# Design review: an antibody Fv against LAMTOR5

The target is late endosomal/lysosomal adaptor and MAPK and MTOR activator 5 (LAMTOR5) from Attini ants. The site spans a charged helix end and its adjoining loop, strands bearing aliphatic side chains and lysines, and the C-terminal tail of the sequence shown.

Target sequence: MERNLVKTLDDTHDKEGIIGCILADHAGLCLGVKGDASSDSAGLIAAIADLVAKLEPKSGSPIISLQNDNKQCIILRKEPVVGAIYKDISI

Starting Fv: VH: EVQLVESGGGLVQPGGSLKLSCAASGFTFDNYDMNWVRQAPGKGLEWVARISHVEDISDTYYADSVKDRFTISRDDSKNTAYLQMNNLKTEDTAVYYCARLSSKGTRAFEYWGQGTLVTVSS VL: QTVVTQEPSLTVSPGGTVTLTCGSSTGAEIKKRHVNWVQQKPGQAPRGLIGSASIRASGTPARFSGSLLGGKAALTLSGVQPEDEAEYYCLLFHRGNRVFGGGTKLTVL

Co-folded model of the target and the binder:
Amino acid sequence: MERNLVKTLDDTHDKEGIIGCILADHAGLCLGVKGDASSDSAGLIAAIADLVAKLEPKSGSPIISLQNDNKQCIILRKEPVVGAIYKDISI
Amino acid sequence: EVQLVESGGGLVQPGGSLKLSCAASGFTFDNYDMNWVRQAPGKGLEWVARISHVEDISDTYYADSVKDRFTISRDDSKNTAYLQMNNLKTEDTAVYYCARLSSKGTRAFEYWGQGTLVTVSS
Amino acid sequence: QTVVTQEPSLTVSPGGTVTLTCGSSTGAEIKKRHVNWVQQKPGQAPRGLIGSASIRASGTPARFSGSLLGGKAALTLSGVQPEDEAEYYCLLFHRGNRVFGGGTKLTVL
């Protein structure tokens, strides 16, 4: 279990354009973090995913994108976890 | 050894369609964006399209000259990128290369295929 | 909308030094070091030389050096060899898009 989560974070962080990533459970417990991401965000990421699921109950598993001029944060649910991926979008 | 091999080029009439393939090997394909770049005879390089991929989400980007006529796609299970070209024009005549960047820190366009020729002629 | 400008041609003697430049109509990409250099010899596929304005790709000879100079990107060749005769393209990254310059034809005489 833990080895699989670490490998998933490493594989995700190795992708072109990804500057950070974080996995959390649905209660907001940080399960792992890599790169330019903070374990302090796990609770907020889980809460955002929960609220979006309530906002769009017919959409199944919506993909949430938050961005500014330089960064994009993509939040998505993958049973049994929720994840966030940070991309550098200035390139 | 990183290899990119383009195929599917040929002769087509204006208004026709063609689908190019870029078969990749020697690297973890789903870690990298894939690009199409073309070069008309005697002319310079022109970037055409790019596709990235994050967990079943593929962001696509196109040069203005091909937007709404060309569609880039990828099948990570086959290590292959595609360029569907519709409503072809004589100015689309070019050698089409697929390419990817080097490592994350360097970001050089290090790896290129040998190209496939598309000729659009009446 | 972003226009990338390069010298159309330059000439250098073997052993000499030459600097190719790359300007942008917006300038922001160059300041952020979102600049690539690509070499293409006649009849061959292109080859990446420099990424992130200054970092050599694998196999790029040390005589090739990338830098920022007076608001432009620059590619400097020191100790030029006859095999460096080629076309050199500047490439900028802009908001997911890539934009090539017109290329500089380098002649080694």
């Amino acid at each position: 279990m833990e080895r699989n989560l670490v490998k998933t974070l490493d594989d995700t962080h190795d992708k072109e354009g990804i500057i950070g990533c974080i996995l959390a459970d649905h209660a907001g417990l940080c399960l792992g973090v890599k790169g330019d991401a903070s374990s302090d965000s796990a609770g907020l990421i889980a809460a955002i995913a929960d609220l979006v699921a309530k906002l769009e109950p017919k959409s199944g598993s919506p993909i949430i994108s938050l961005q500014n001029d330089n960064k994009q944060c993509i939040i998505l649910r993958k049973e049994p976890v929720v994840g966030a991926i940070y991309k550098d979008i200035s390139i | 050894e990183v290899q990119l091999v383009e195929s599917g080029g040929g002769l087509v009439q204006p208004g026709g369609s063609l689908k190019l393939s870029c078969a990749a090997s020697g690297f973890t394909f789903d870690n990298y964006d894939m690009n199409w770049v073309r070069q008309a005879p005697g002319k310079g390089l022109e970037w055409v399209a790019r596709i990235s991929h994050v967990e079943d989400i593929s962001d696509t980007y196109y040069a203005d000259s091909v937007k709404d006529r060309f569609t880039i796609s990828r099948d990570d299970s086959k290590n292959t990128a595609y360029l569907q070209m519709n409503n072809l024009k004589t100015e689309d005549t070019a050698v089409y290369y697929c390419a990817r960047l080097s490592s994350k820190g360097t970001r050089a366009f290090e790896y290129w295929g040998q190209g496939t020729l598309v000729t659009v002629s009446s | 909308q972003t226009v990338v400008t390069q010298e159309p041609s330059l000439t250098v003697s073997p052993g000499g030094t030459v600097t190719l430049t790359c300007g942008s109509s917006t300038g922001a990409e160059i300041k952020k070091r979102h600049v690539n250099w690509v070499q293409q010899k006649p009849g061959q596929a292109p080859r990446g030389l420099i990424g992130s304005a200054s970092i050599r790709a694998s196999g790029t000879p040390a005589r090739f050096s990338g830098s920022l100079l007076g608001g432009k990107a620059a590619l400097t060749l020191s100790g030029v060899q006859p095999e460096d005769e080629a076309e050199y393209y500047c490439l900028l990254f802009h908001r997911g898009n890539r934009v090539f310059g017109g290329g500089t034809k380098l002649t080694v005489l």

All structures and binding outcomes here are computer predictions, and none has been measured. Numbering runs sequentially along each chain. Binder residues are marked VH or VL, and unmarked residues belong to the target. Each variant is built on and compared with the current lead, initially the starting Fv.

## 1. VH Y32D/R107F

VH Y32 grazes E16, while VH R107 in CDR-H3 rests against the terminal I91. The predicted outcome for target engagement is a large loss. The variant cannot be placed reliably on the target. A new carboxylate near E16 may be repelled, but either mutation could be responsible.

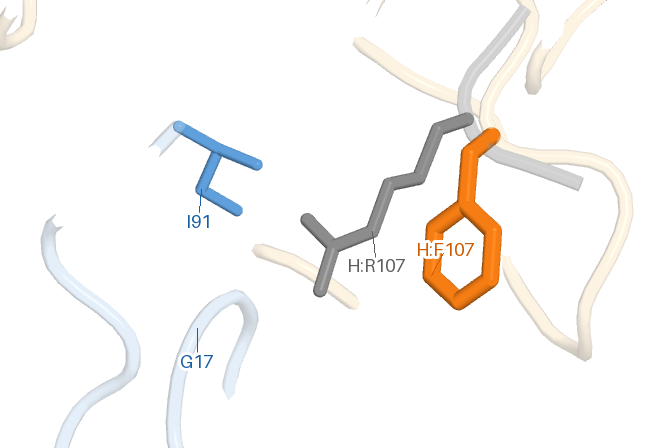
VH R107F is overlaid on the lead's pose near G17 and I91, with the old side chain gray, the new one orange and target residues blue. These views use one predicted model apiece and draw its polar contacts as dashes; the text counts only contacts that most of the models share.

## 2. VH I57V/VL F93K

VH I57 contacts I63, and VL F93 lies against I91. The computed verdict is a severely impaired binder. No dependable binding geometry emerges. Valine shortens one hydrophobic contact and lysine puts a charge into another, so both are plausible costs.

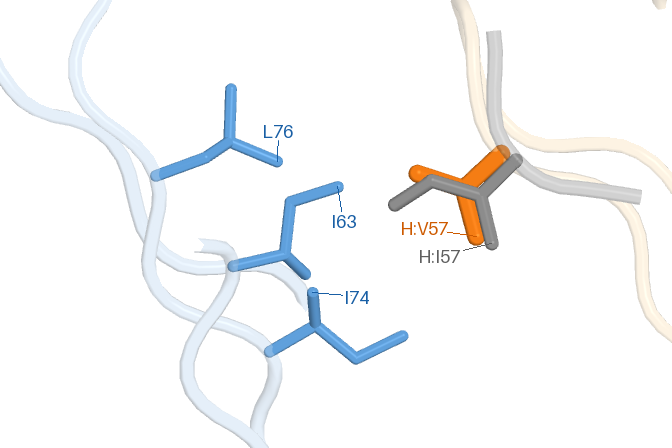
VH I57V is overlaid on the lead's pose beside I63, I74 and L76.

## 3. VH I57V/VL R98L

The same shortening beside I63 is paired with a mutation of VL R98, which hydrogen-bonds to the I91 backbone. This variant is predicted to perform far worse than the current lead. Its placement is uncertain. Leucine cannot donate arginine's side-chain hydrogen bonds, though the shared valine could also explain both this result and the previous one.

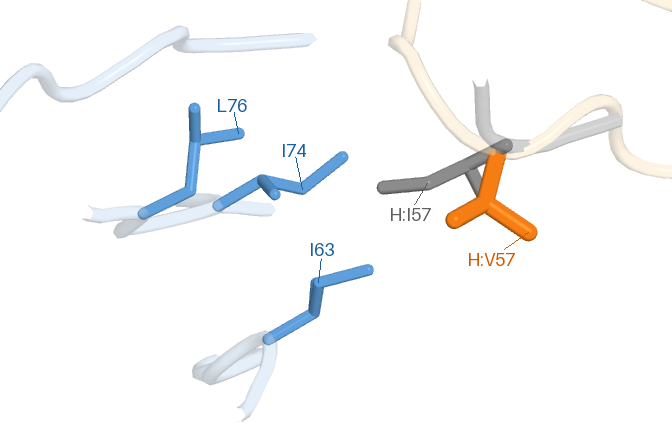
VH I57V appears on the lead's pose with I63, I74 and L76.

## 4. VH N31Q/E55Q

VH N31 touches D14 and pairs backbone to backbone with E16. VH E55 lies against L76 and forms a salt bridge with K78. The call is that predicted binding is sharply down. The model finds no convincing complex. Neutralizing the partner of K78 is a likely cost, but the longer side chain at VH 31 may contribute.

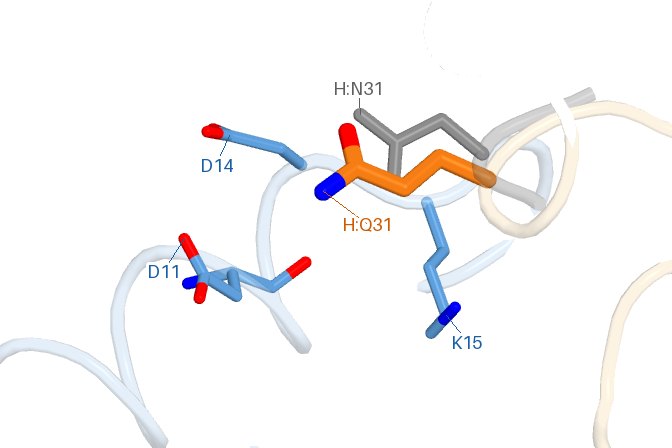
VH N31Q is drawn on the lead's pose near D11, D14 and K15.

## 5. VL H34I

VL H34 in CDR-L1 sits against S90 and I91 and hydrogen-bonds to the S90 backbone. The expected effect on engagement is a large loss. This mutation alone leaves the Fv without a reliable pose, suggesting that a purely aliphatic side chain is a poor neighbor for the tail's polar backbone.

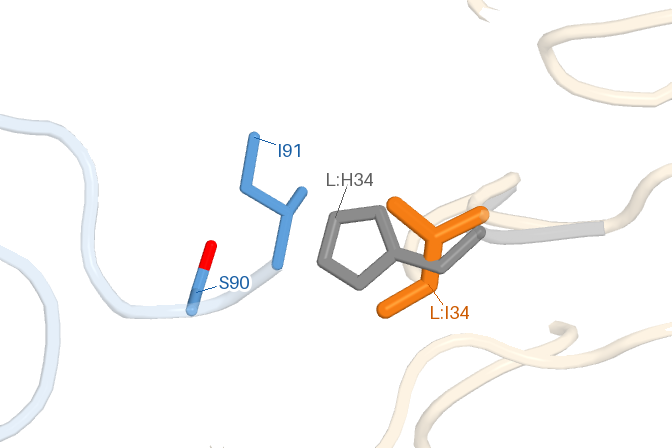
VL H34I is overlaid on the lead's pose beside S90 and I91.

## 6. VH R107P/VL G96S

Both positions meet I91, VH R107 by packing and VL G96 through a hydrogen bond between backbones. The modelled verdict is a much poorer binder. There is no trustworthy pose to inspect. Adding proline and removing glycine both restrict the backbone, which may distort the loops around the tail.

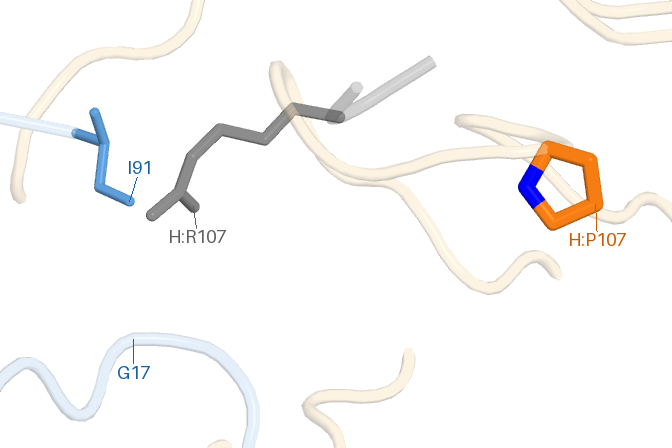
VH R107P appears on the lead's pose with G17 and I91.

## 7. VH N31D/VL R95H

VH N31 contacts D14 and the E16 backbone, while VL R95 hydrogen-bonds to the D69 backbone. Predicted performance is on par with the current lead, which stays. VH D31 loses the D14 contact but keeps the E16 bond, and VL H95 pairs its backbone with that of S90. Neither original side chain appears essential.

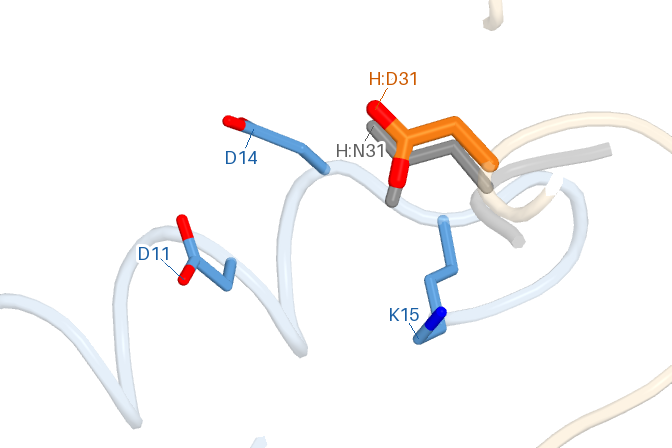
VH N31D is shown with D11, D14 and K15.

## 8. VH K104L/VL G96V

VH K104 hydrogen-bonds to the backbones of H13 and I18, and VL G96 to that of I91. Here computed binding is far down. The complex is poorly defined. Leucine lacks an amine to offer the carbonyls at the helix end, and valine may crowd CDR-L3.

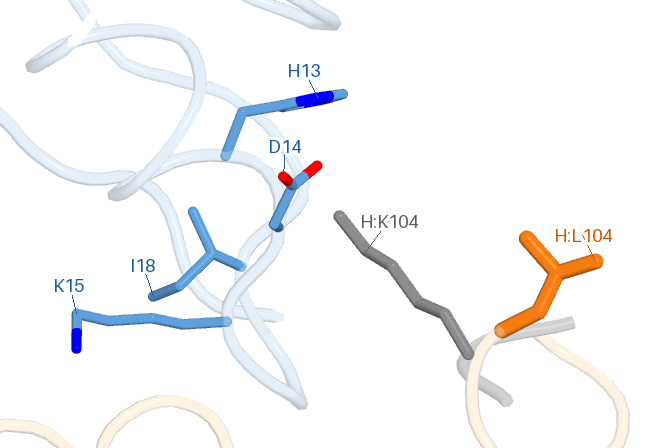
VH K104L is drawn on the lead's pose near H13, D14, K15 and I18.

## 9. VH G105K

VH G105 in CDR-H3 has no consistent target contact. The predicted outcome is an improvement, and this variant becomes the current lead. The lysine makes no steady contact either, and the bond from VL R95 to D69 disappears, so the contacts do not explain the gain.

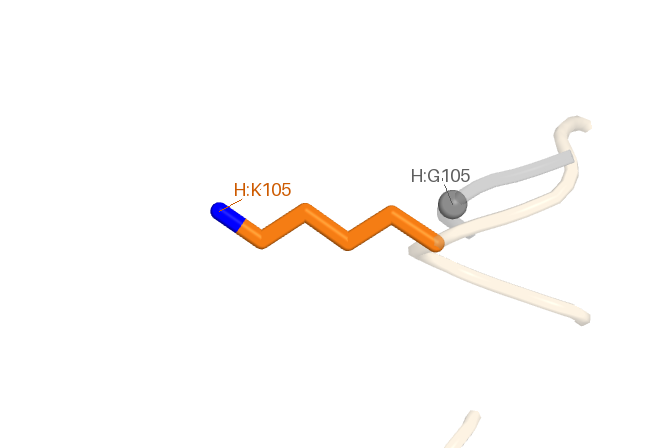
VH G105K is shown with no target residue near enough to draw.

## 10. VL G96Y

In the current lead, VL G96 only brushes I89 and I91. The computed verdict is a greatly impaired binder. Tyrosine does hydrogen-bond to Q67 and lean on I89, but the loop may need glycine's small size or backbone freedom more than those contacts.

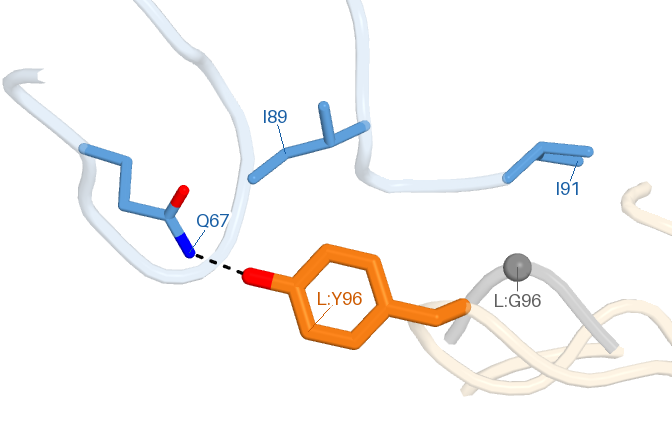
VL G96Y is shown with Q67, I89 and I91.

## 11. VH R50F/VL H34L

VH R50 lightly touches I91, and VL H34 packs against it. The variant is expected to perform far worse than the current lead. VH F50 has no steady contact, while VL L34 meets S90 instead. Elsewhere, VH D33 gains a salt bridge to K87, but VH D30 loses its bridge to K15 and VH V54 leaves I18 and I85. Removing polar groups near the tail may shift the whole interface.

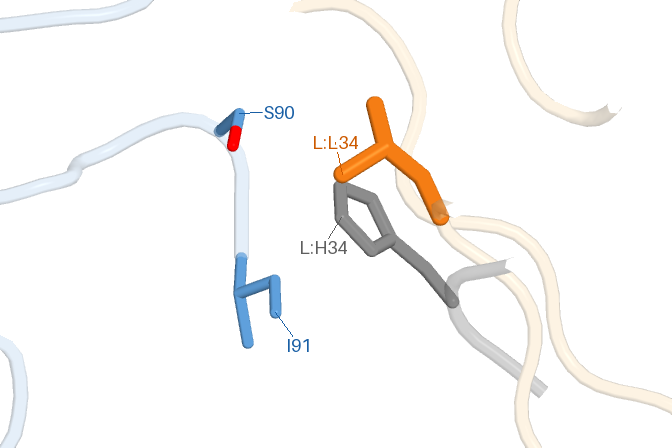
VL H34L is shown beside S90 and I91.

## 12. VH L101G/VL F93I

VH L101 rests on E16, and VL F93 on I91. The call is a steep drop in predicted binding. No pose is well supported. Glycine deletes a side chain and isoleucine replaces a broad aromatic face, so packing may suffer at both places.

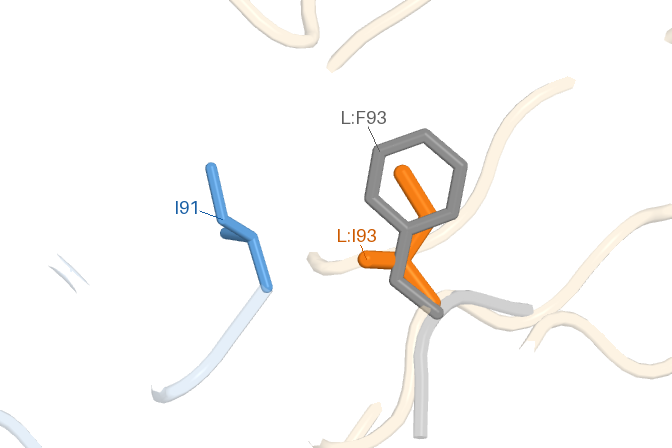
VL F93I is overlaid on the lead's pose next to I91.

## 13. VH D30E

VH D30 engages K15 through a backbone hydrogen bond and a salt bridge. The modelled outcome is essentially no change, and the current lead stays. Glutamate only grazes K15, which suggests that this pairing contributes little.

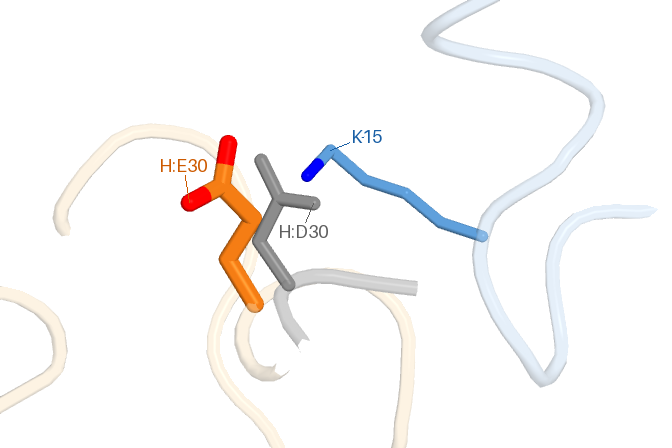
VH D30E is shown beside K15.

## 14. VH D56G/S58I

These CDR-H2 residues flank VH I57, and neither contacts the target consistently. The predicted verdict is an improved binder, and both mutations are carried forward. The new residues also lack steady contacts. They might help the loop present its neighboring side chains, but their separate effects are unknown.

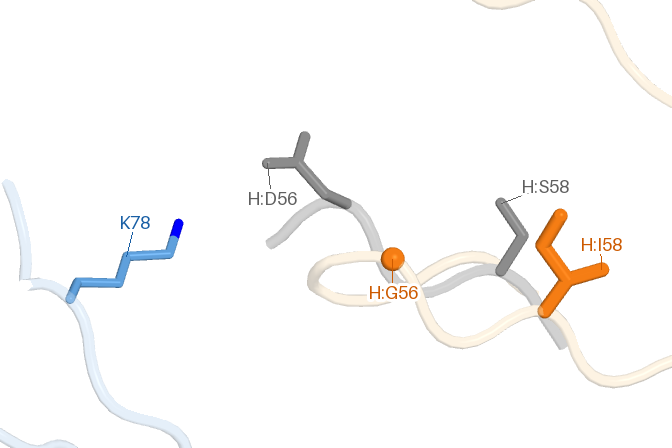
VH D56G and VH S58I are shown with K78.

## 15. VL H34T

VL H34 now lies against both S90 and I91. This variant is computed to perform about as well as the current lead, which keeps histidine. Threonine merely skims I91, while VH E55 gains contact with L76. Given the isoleucine and leucine variants, polarity may matter more than bulk here, although those were built on earlier leads.

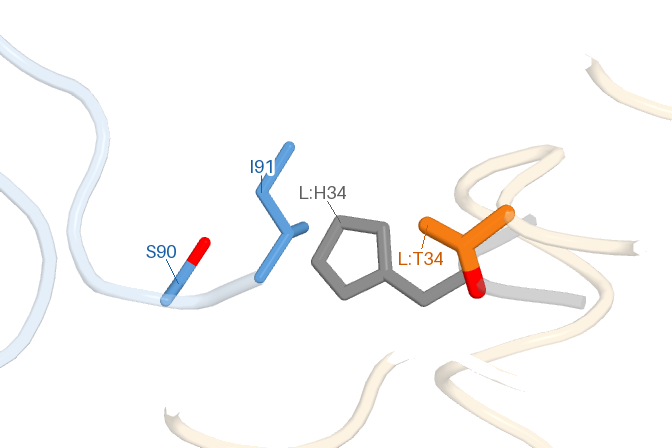
VL H34T is shown with S90 and I91.

## 16. VH D33E/V54I

VH D33 packs against E16 and makes a backbone hydrogen bond to it, despite their like charges. VH V54 touches I18 and I85. The call is that expected binding is far down. VH E33 keeps the same contacts, but VH I54 trades I85 for K87. VH S52 loses its hydrogen bond to K87, while VL K32 gains one to N70. Extra bulk at either position may upset a close fit.

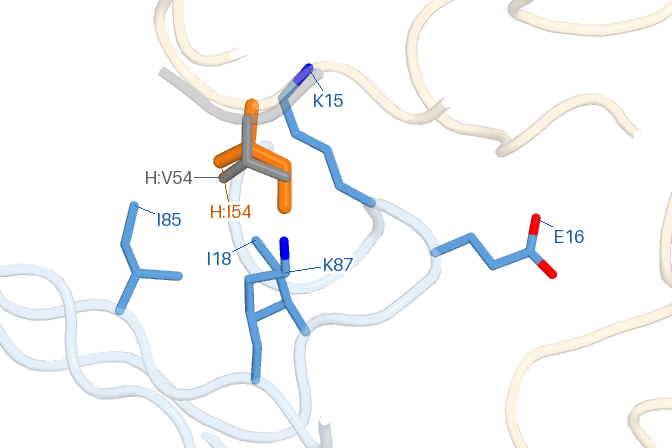
VH V54I is shown among K15, E16, I18, I85 and K87.

## 17. VH H53Q/S103D

Neither VH H53 in CDR-H2 nor VH S103 in CDR-H3 holds a steady target contact. The predicted outcome is better engagement, and both mutations join the current lead. VH Q53 just reaches K15, and VH D103 has no regular partner. Elsewhere, VH N31 gains packing with D14, VH V54 with K15, and VL K32 hydrogen-bonds to N70. The benefit seems indirect and cannot be assigned to one mutation.

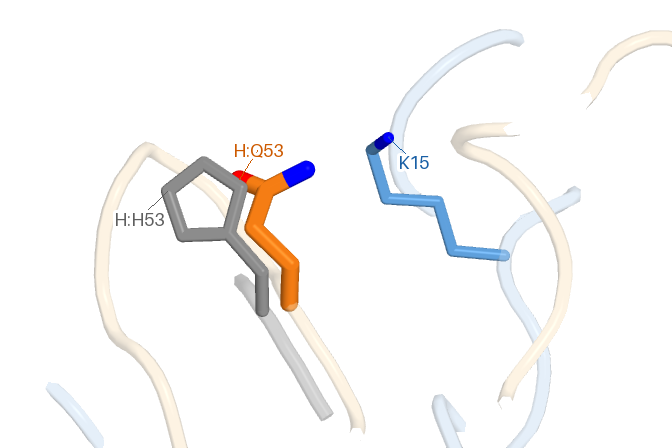
VH H53Q is shown next to K15.

## 18. VL G96N/R98H

VL G96 lightly contacts I89, S90 and I91, and VL R98 hydrogen-bonds to the I91 backbone. The modelled verdict is a heavily impaired binder, so the current lead stays. The variant has no credible placement. Asparagine may disturb the loop, and histidine may be too short to replace arginine.

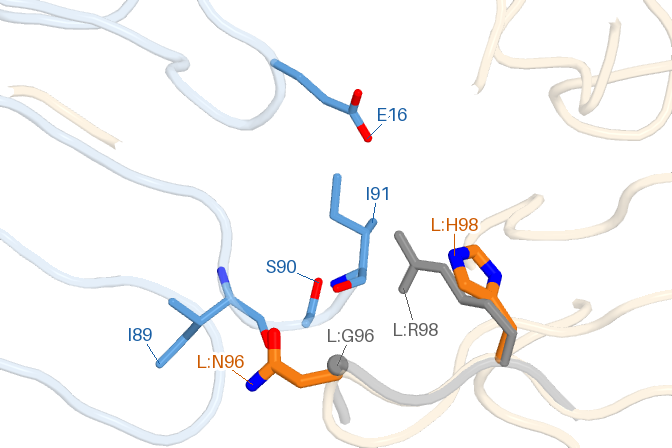
VL G96N and VL R98H are overlaid on the lead's pose near E16, I89, S90 and I91.

## The resulting design and what the target favors

The best design overall is variant 17, which carries VH H53Q/D56G/S58I/S103D/G105K and is predicted to bind far better than the starting Fv.

Final Fv: VH: EVQLVESGGGLVQPGGSLKLSCAASGFTFDNYDMNWVRQAPGKGLEWVARISQVEGIIDTYYADSVKDRFTISRDDSKNTAYLQMNNLKTEDTAVYYCARLSDKKTRAFEYWGQGTLVTVSS VL: QTVVTQEPSLTVSPGGTVTLTCGSSTGAEIKKRHVNWVQQKPGQAPRGLIGSASIRASGTPARFSGSLLGGKAALTLSGVQPEDEAEYYCLLFHRGNRVFGGGTKLTVL

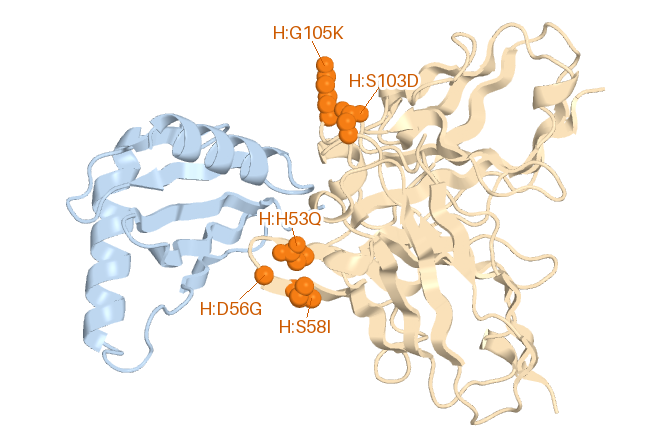
The final complex shows the target in pale blue and the binder in pale orange, with side chains that differ from the start as orange spheres.

The predictions favor a binder that surrounds I91 with both packing surfaces and hydrogen-bond donors. In the confidently modelled final complex, VL F93, VL H34 and VH R107 pack against it, while VH R50 and VL R98 bond to its backbone. The preferred arrangement keeps these arginines, an aromatic ring at VL 93, histidine or threonine at VL 34, and glycine at VL 96.

Across the strands and nearby loops, the favored pattern is aliphatic contact bordered by acids. VH V54 meets I18 and I85, and VH I57 meets I63 and I74. VH E55 and VH D59 pair with K78 and K87, respectively, and VH S52 adds a hydrogen bond to K87. At the helix end, VH K104 supplies a donor for the target backbone, while VH N31, VH D33 and VH L101 hold E16. Conservative changes appear tolerated at VH 30 and 31. Many contact positions are changed only in pairs, or not at all, so their individual requirements remain inferences.

The predictions argue against aliphatic residues at VL 34, side chains at VL 96, fewer donors around the tail, and enlarging VH 33 and 54 together. They favor keeping the contact residues and varying their neighbors in CDR-H2 and CDR-H3, where all five retained mutations lie.